Designing a nanobody against a DUF2513 protein

The surface this nanobody covers is largely acidic. It consists of a loop and the first turns of the following helix, flanked by the target's N-terminus and by a second loop and strand carrying arginines. The target is a DUF2513 domain-containing protein from a Gemmatimonadales bacterium. All structures and outcomes here are computational predictions, not assay results.

Target sequence: MKRDSILLARILKTIEAAPYDFSDTPLDLDLEGYSEDAIAYHVLLLHEAGMITASTHGISDDGRIRPRPIRLTWKGHEYLERTANGMSEEA

Starting nanobody: QVQLVESGGGSVQAGGSLRLSCAASGSGYRIERMGWYRQAPGKQRELVAAISRSGRARYADFVKGRFTISRDNAKNTVYLQMNSLKPEDTAVYYCKASAASYRDPDRSYQYWGQGTQVTVSS

The two are predicted to dock like this:
Amino acid sequence: MKRDSILLARILKTIEAAPYDFSDTPLDLDLEGYSEDAIAYHVLLLHEAGMITASTHGISDDGRIRPRPIRLTWKGHEYLERTANGMSEEA
Amino acid sequence: QVQLVESGGGSVQAGGSLRLSCAASGSGYRIERMGWYRQAPGKQRELVAAISRSGRARYADFVKGRFTISRDNAKNTVYLQMNSLKPEDTAVYYCKASAASYRDPDRSYQYWGQGTQVTVSS
């Protein structure tokens, strides 16, 4: 499965937009056009890169453990801010 | 292609119950997320409940524990048990499924049923 930079950004933006109530309850991502396996793989990559925190609890119905996103880290916020600012020098 | 066949709609008095069913059929696809949306006259279609392949359920806030979504993966069928129905639940209820092709496992495609009417009388 290839790393998709569009999907990475969509995941990060979706986590940023979610309210955070300090419960550490994982988010359920519903990103149309992407399979559950593609979303799970990219959540794993973002967690590995230190851009999000994630829960590793639970087993999927296929017996695999898939990280579920909780919140952005400081690094995740900086990444989004950098990509938002890099295209709008005049703004 | 994936086809969705809905059943279980109808008319009930307020406080009553209905159970909706939706069977997905089609070869060459794995059915992933399934769910129910509704649309009342003059309103936009809104999520009611969704359930992942692993069985994780999600509900709209207006459900408030009155509805339960479940699925049978062997039959590719999703159910919506609707209890304590209110007149404001009157709408057309649509089944939605996402499916991944075994040939392109990174992408999913969205399929909609034709809808089933739910009418709740006061």
């Amino acid at each position: 499965m290839k790393r998709d930079s569009i999907l990475l950004a969509r995941i990060l933006k979706t986590i940023e937009a979610a309210p955070y109530d300090f419960s550490d309850t994982p988010l359920d991502l519903d990103l149309e056009g992407y399979s559950e396996d593609a979303i799970a793989y990219h959540v794993l990559l973002l967690h590995e890169a230190g851009m999000i925190t994630a829960s590793t609890h639970g087993i999927s119905d296929d017996g695999r453990i898939r990280p579920r996103p909780i919140r952005l880290t400081w690094k995740g916020h900086e990444y989004l801010e950098r990509t938002a600012n890099g295209m709008s020098e005049e703004a | 292609q994936v086809q969705l066949v809905e059943s279980g709609g109808g008319s009930v008095q307020a406080g009553g119950s209905l159970r909706l069913s939706c069977a997905a059929s089609g070869s060459g696809y794995r059915i992933e997320r399934m769910g129910w949306y509704r649309q009342a006259p003059g309103k936009q279609r809104e999520l009611v409940a969704a359930i992942s392949r692993s069985g994780r359920a999600r509900y709209a806030d207006f459900v408030k524990g009155r509805f339960t979504i479940s699925r049978d993966n062997a039959k590719n069928t999703v159910y919506l048990q609707m209890n304590s129905l209110k007149p404001e639940d009157t709408a057309v209820y649509y089944c939605k499924a996402s499916a991944a092709s075994y040939r392109d496992p990174d992408r999913s495609y969205q399929y909609w049923g034709q809808g089933t009417q739910v009418t709740v009388s006061s």

Residues are numbered sequentially along each chain, without an antibody numbering scheme. All mutations are in the nanobody, or binder. Each design is compared with the template, the best sequence so far, which is initially the starting nanobody.

1. What does Arg30Pro do in CDR1? Prediction: The design ranks worse. In the template, binder Arg30 forms a salt bridge with target Asp37 on the helix. Proline removes the charge and restricts the backbone, and either could matter. The mutant has no reliable docked model, and the template stays.

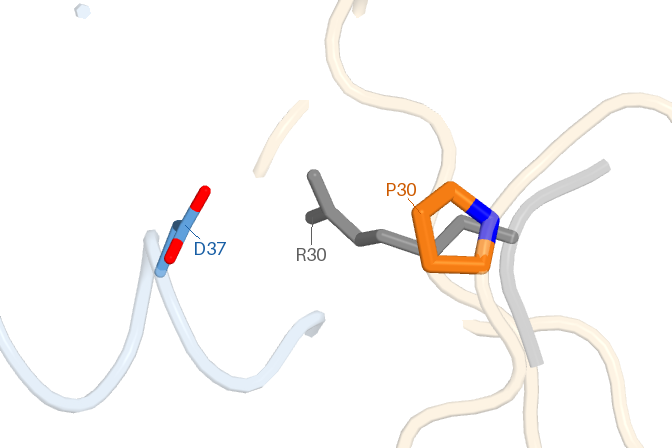
Arg30Pro, overlaid on the template's pose near target Asp37, with the old side chain gray, the new one orange and target residues blue. Each close-up shows one of several predicted models, with close polar atoms joined by dashes; the text follows the consensus of the predictions, so the two can differ.

2. How does Arg58Tyr fare in CDR2? Prediction: It is damaging and is not kept. Binder Arg58 only grazes target Asp28 and Asp30, and the mutant cannot be placed with confidence. Such slight contact does not explain the result.

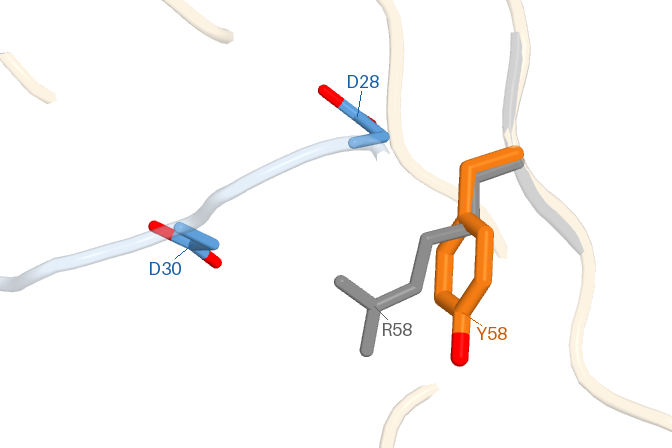
Arg58Tyr, overlaid on the template's pose near target Asp28 and Asp30.

3. What follows from Ser54Tyr in CDR2? Prediction: It is tolerated, ranking about level with the template, which stays. The serine rests against target Asp61. Tyrosine reaches target Glu36, Ser60 and Arg66, hydrogen-bonds to Asp37 and Arg66, and pairs its backbone with that of Asp61. Binder Arg33 and Arg53 gain bonds to target Glu36, but Arg53 loses its salt bridge to target Asp61, so gains and losses may cancel.

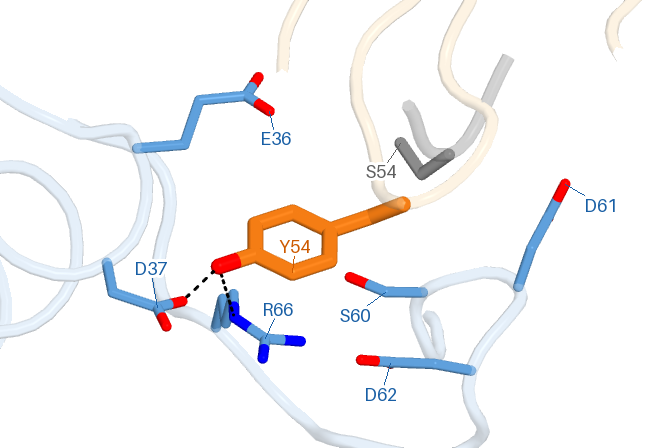
Ser54Tyr with target Glu36, Asp37, Ser60, Asp61 and Arg66.

4. What is the effect of Ser108Arg in CDR3? Prediction: The design ranks worse and is set aside. Binder Ser108 hydrogen-bonds to the backbone of target Gly33 and Tyr34. No dependable pose emerges with arginine. Its charge might seem suited to an acidic target, but so long a side chain probably crowds this close backbone approach.

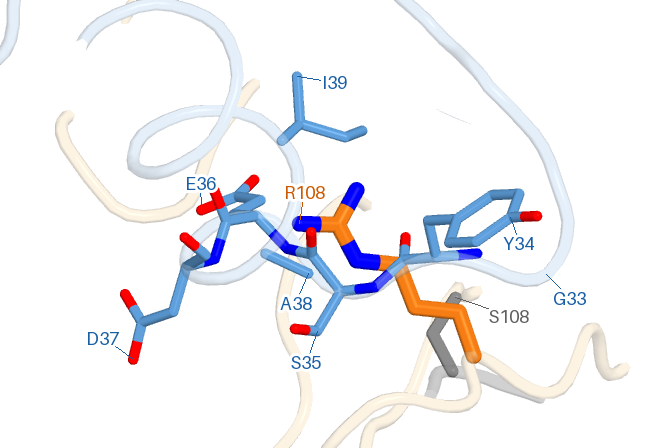
Ser108Arg, overlaid on the template's pose along target Gly33 to Ile39.

5. What happens when Ser54Tyr in CDR2 joins Pro105Asp, Asp106Ser and Ser108Ala in CDR3? Prediction: The combination is advantageous and becomes the template. Binder Tyr54 trades the serine's contact with target Asp61 for packing on Glu36, Ser60 and Arg66 and a hydrogen bond to Asp37. Binder Arg53 gives up its bridge to target Asp61, bonds through its backbone to Glu36 and nears the like-charged Arg66.

In CDR3, Asp105 keeps the proline's backbone hydrogen bond to target Ser35. Ser106 retains backbone pairing with Ser35 but loses the aspartate's other bond to it and the contact with target Met1. Ala108 still pairs with target Gly33, and packs on Ser35 instead of bonding to Tyr34. Since Ser54Tyr alone was neutral, the CDR3 changes probably contribute, but none can be singled out.

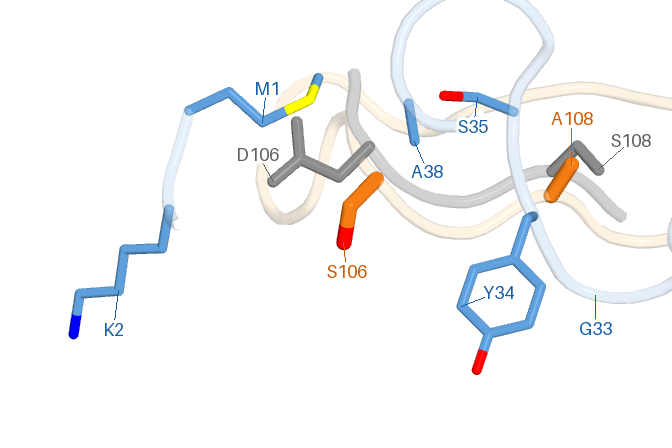
Asp106Ser and Ser108Ala with target Met1, Gly33, Tyr34 and Ser35.

6. How does Arg107Lys in CDR3 compare? Prediction: The ranking is essentially unchanged, and the arginine stays. Lysine preserves the salt bridge to target Asp4 but loses arginine's packing and hydrogen bond with target Tyr34. Binder Tyr54 also slips off target Glu36. These contacts appear dispensable here.

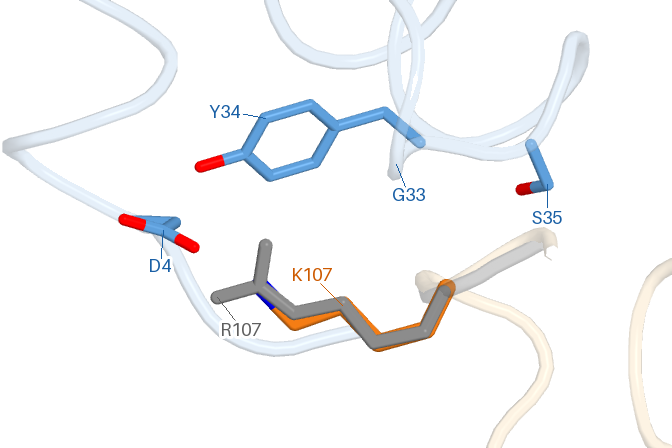
Arg107Lys with target Asp4 and Tyr34.

7. What does Tyr54Leu do in CDR2? Prediction: It is tolerated, with no gain, so the template stands. Leucine packs on target Ser60 and Asp61, giving up tyrosine's contacts with Glu36, Asp37 and Arg66. Binder Arg53 and Arg58 gain salt bridges to target Glu36 and Asp30, respectively, while binder Arg33 and Arg107 each lose a hydrogen bond. The rearrangement may compensate for the missing ring.

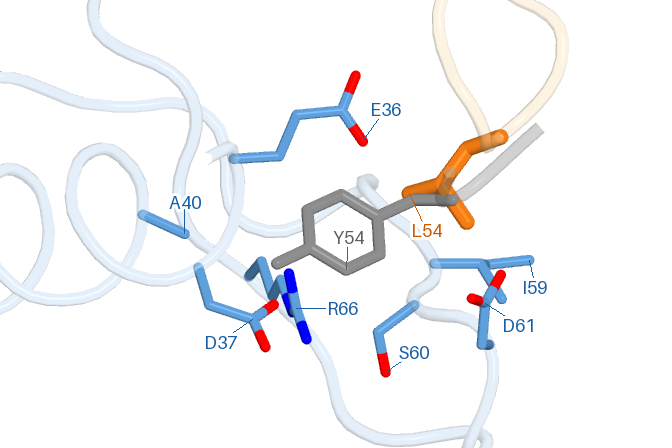
Tyr54Leu with target Glu36, Asp37, Ser60, Asp61 and Arg66.

8. How does Ala108Val fare in CDR3? Prediction: The design ranks far worse and is dropped. Binder Ala108 lies against target Ser35 while its backbone pairs with target Gly33. With valine, the complex cannot be modelled confidently. A branched side chain is plausibly too bulky for this spot.

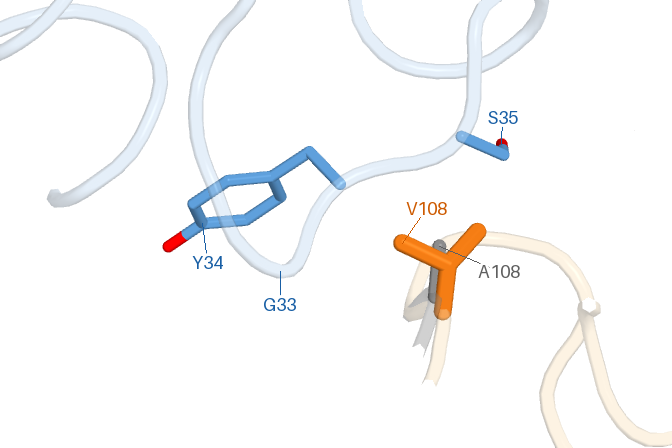
Ala108Val with target Gly33, Tyr34 and Ser35.

9. What comes of Ser52Tyr, Gly55Pro and Arg56Gln in CDR2, together with Ala108Gly in CDR3? Prediction: The set is damaging, and the template stays. Binder Ser52 and Gly55 only brush target Glu36 and Asp61, respectively. Binder Arg56 lies against target Arg68, and Ala108 against target Gly33 and Ser35. The mutant has no trustworthy pose. Added bulk or altered loop flexibility could be responsible, but the mutations cannot be judged separately.

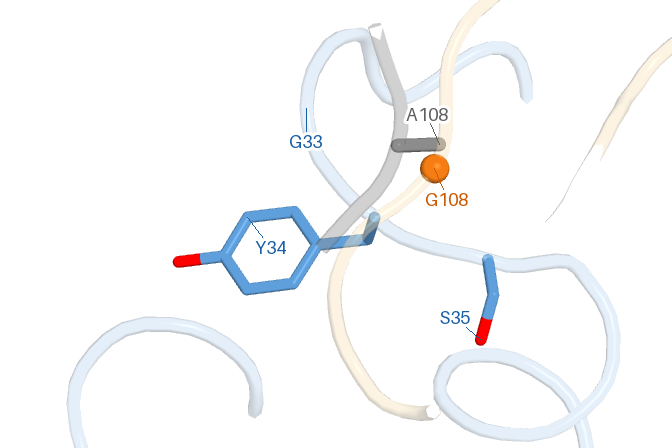
Ala108Gly with target Gly33, Tyr34 and Ser35.

10. What is the effect of Glu32Asp in CDR1? Prediction: The design ranks far better and becomes the template. Binder Glu32 packs on target Ser35 and Glu36 and hydrogen-bonds to the backbone of Glu36, despite their like charges. Aspartate keeps that bond and the Glu36 contact while leaving Ser35. Binder Arg33 gains a salt bridge to target Glu36, and binder Tyr54 reaches target Ala40. Backbone NH groups at the start of a helix welcome a carboxylate, and the shorter side chain may let the binder settle closer.

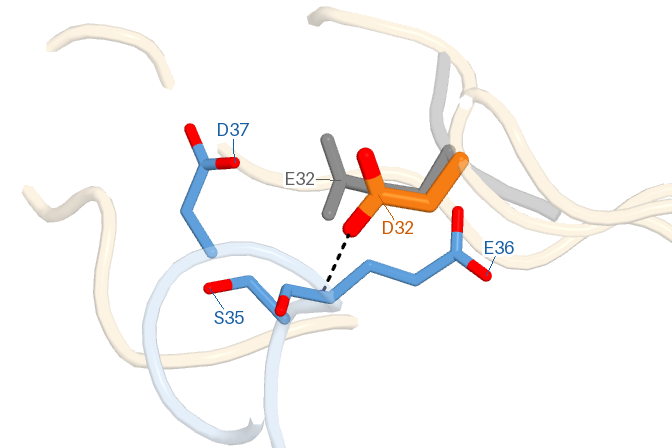
Glu32Asp with target Ser35, Glu36 and Asp37.

11. What does Tyr54Lys do in CDR2? Prediction: It ranks worse and is not adopted. Binder Tyr54 now packs on target Glu36, Ala40, Ser60 and Arg66 and hydrogen-bonds with Glu36, Asp37 and Asp61. Lysine exchanges all this for a salt bridge to Asp61 and brings positive charge near Arg66. Binder Arg33 and Arg58 lose their bridges to target Glu36 and Asp28. The new charge pair apparently cannot cover these losses.

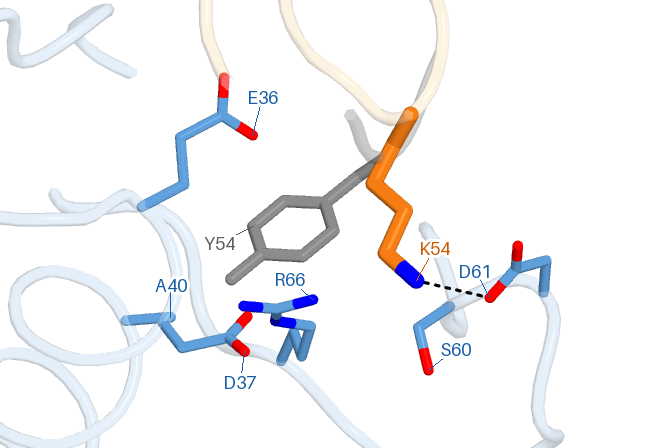
Tyr54Lys with target Glu36, Asp37, Ala40, Ser60, Asp61 and Arg66.

12. And Tyr54Ser, at the same position? Prediction: This mutation is damaging, so tyrosine stays. Serine scarcely reaches target Glu36, leaving the tyrosine's contacts unreplaced, and binder Arg33 loses its bridge to Glu36. Serine and tyrosine ranked alike in design 3, which suggests that the ring's value depends on the mutations made since.

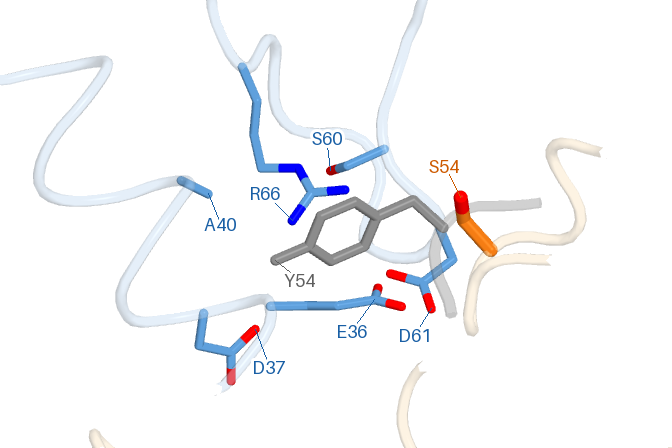
Tyr54Ser with target Glu36, Asp37, Ala40, Ser60, Asp61 and Arg66.

13. How does Asp32Leu fare in CDR1? Prediction: The design ranks far worse and is discarded. Leucine removes the like-charge pairing with target Glu36, but it cannot make the aspartate's hydrogen bond to that residue's backbone. No convincing pose is found. A compact hydrogen-bond acceptor seems to matter more here than avoiding repulsion.

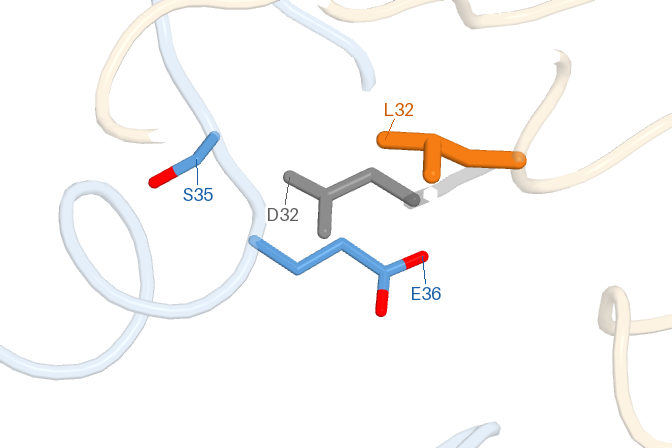
Asp32Leu with target Ser35 and Glu36.

14. What follows from Arg53Pro and Tyr54Arg in CDR2, with Ser106Gln and Ala108Gly in CDR3? Prediction: Together they are severely damaging, and the template holds. Binder Arg53 bonds to target Glu36 and forms a salt bridge with Asp37, while Tyr54 spans the helix and second loop. Binder Ser106 and Ala108 pair with the backbone of target Ser35 and Gly33. The mutant's placement is uncertain, and with both CDRs altered, no single mutation can be blamed.

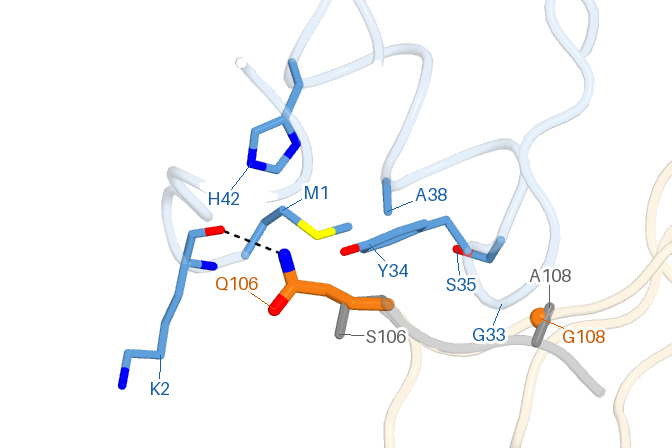
Ser106Gln and Ala108Gly with target Met1, Gly33, Tyr34, Ser35 and Ala38.

15. What does Arg56Trp do in CDR2? Prediction: It is advantageous, and this design becomes the template. Binder Arg56 presses against target Arg68 on the strand, positive against positive. Tryptophan packs on both Arg68 and Arg66. Relief of repulsion probably helps, and aromatic rings stack well against arginine. Binder Arg53 also no longer sits close to target Arg66, although binder Arg33 loses its bridge to target Glu36.

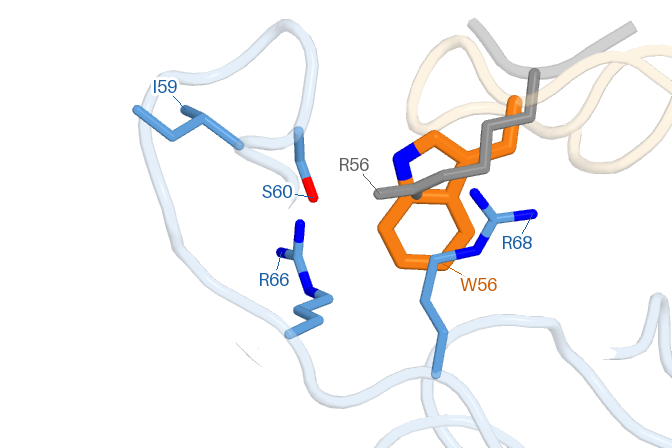
Arg56Trp with target Ile59, Ser60, Arg66 and Arg68.

16. How does Arg107Lys in CDR3 fare on this template? Prediction: It ranks about the same and is not carried forward. Arginine forms a salt bridge with target Asp4 and packs on Tyr34, whereas lysine only skims target Gly33, Tyr34 and Ser35. Even the Asp4 bridge therefore seems optional.

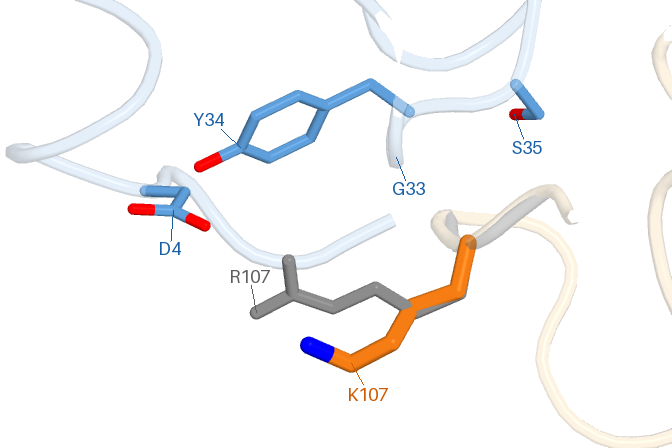
Arg107Lys with target Asp4, Gly33, Tyr34 and Ser35.

17. What is the effect of Arg58Thr in CDR2? Prediction: It is tolerated without improving the ranking, so arginine stays. Threonine still packs on target Asp28 but cannot form arginine's salt bridge with it. Charge seems unnecessary here, and the result with tyrosine in design 2 may instead reflect ring bulk or the earlier template.

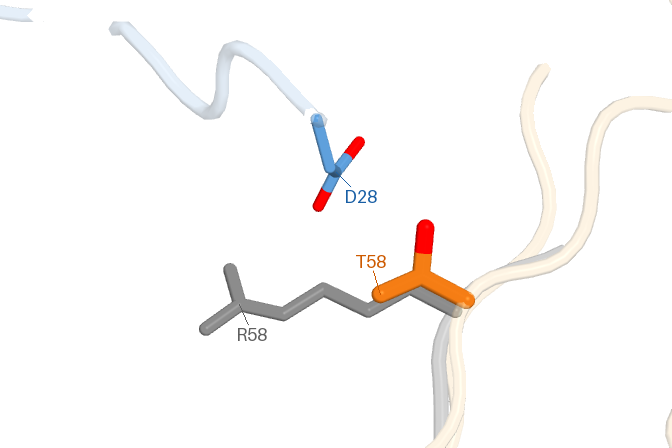
Arg58Thr with target Asp28.

18. What does Ala108Val in CDR3 do on this template? Prediction: The design ranks worse, and alanine stays. Valine keeps the backbone pairing with target Gly33 and extends the packing from Ser35 to Gly33 and Tyr34. However, binder Lys96 loses its salt bridge to target Glu32, and binder Gln110 loses contact with the same residue. The extra bulk may push neighbouring parts of CDR3 away.

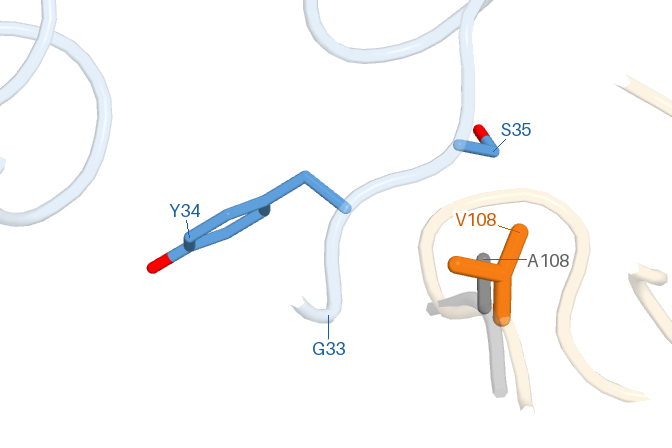
Ala108Val with target Gly33, Tyr34 and Ser35.

The best overall is design 15, which carries Glu32Asp, Ser54Tyr, Arg56Trp, Pro105Asp, Asp106Ser and Ser108Ala. It ranks far better than the starting nanobody, and its predicted interface is confident.

Final nanobody: QVQLVESGGGSVQAGGSLRLSCAASGSGYRIDRMGWYRQAPGKQRELVAAISRYGWARYADFVKGRFTISRDNAKNTVYLQMNSLKPEDTAVYYCKASAASYRDDSRAYQYWGQGTQVTVSS

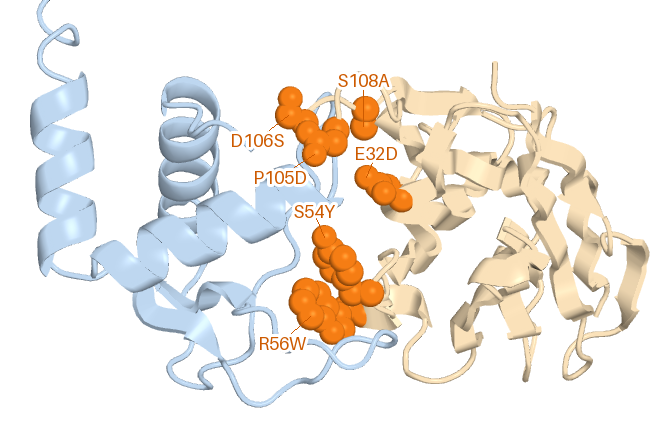
The final complex, with the target pale blue, the binder pale orange and side chains that differ from the start as orange spheres.

What does this target want from a binder? The predictions favor an interface centred on target Gly33 to Asp37. At binder position 32 they favor aspartate, bonded to the backbone of target Glu36, over the longer glutamate or nonpolar leucine. At 54, tyrosine suits the space between the helix and second loop, although leucine matched it on an earlier template. At 56, tryptophan suits target Arg66 and Arg68 better than another arginine does. CDR3 lies backbone to backbone with target Gly33 and Ser35, and needs a small side chain such as alanine at 108.

Positive residues complement the acidic rim in the final model: binder Arg30 and Arg53 meet target Asp37, binder Arg33 meets target Asp28 and Asp30, and binder Lys96 meets target Glu32. Of these, only Arg30 was mutated alone. The salt bridges from binder positions 58 and 107 appear expendable. The predictions argue against proline at 30, tyrosine at 58, valine or arginine at 108, and lysine or serine at 54 once the rest of the interface is in place.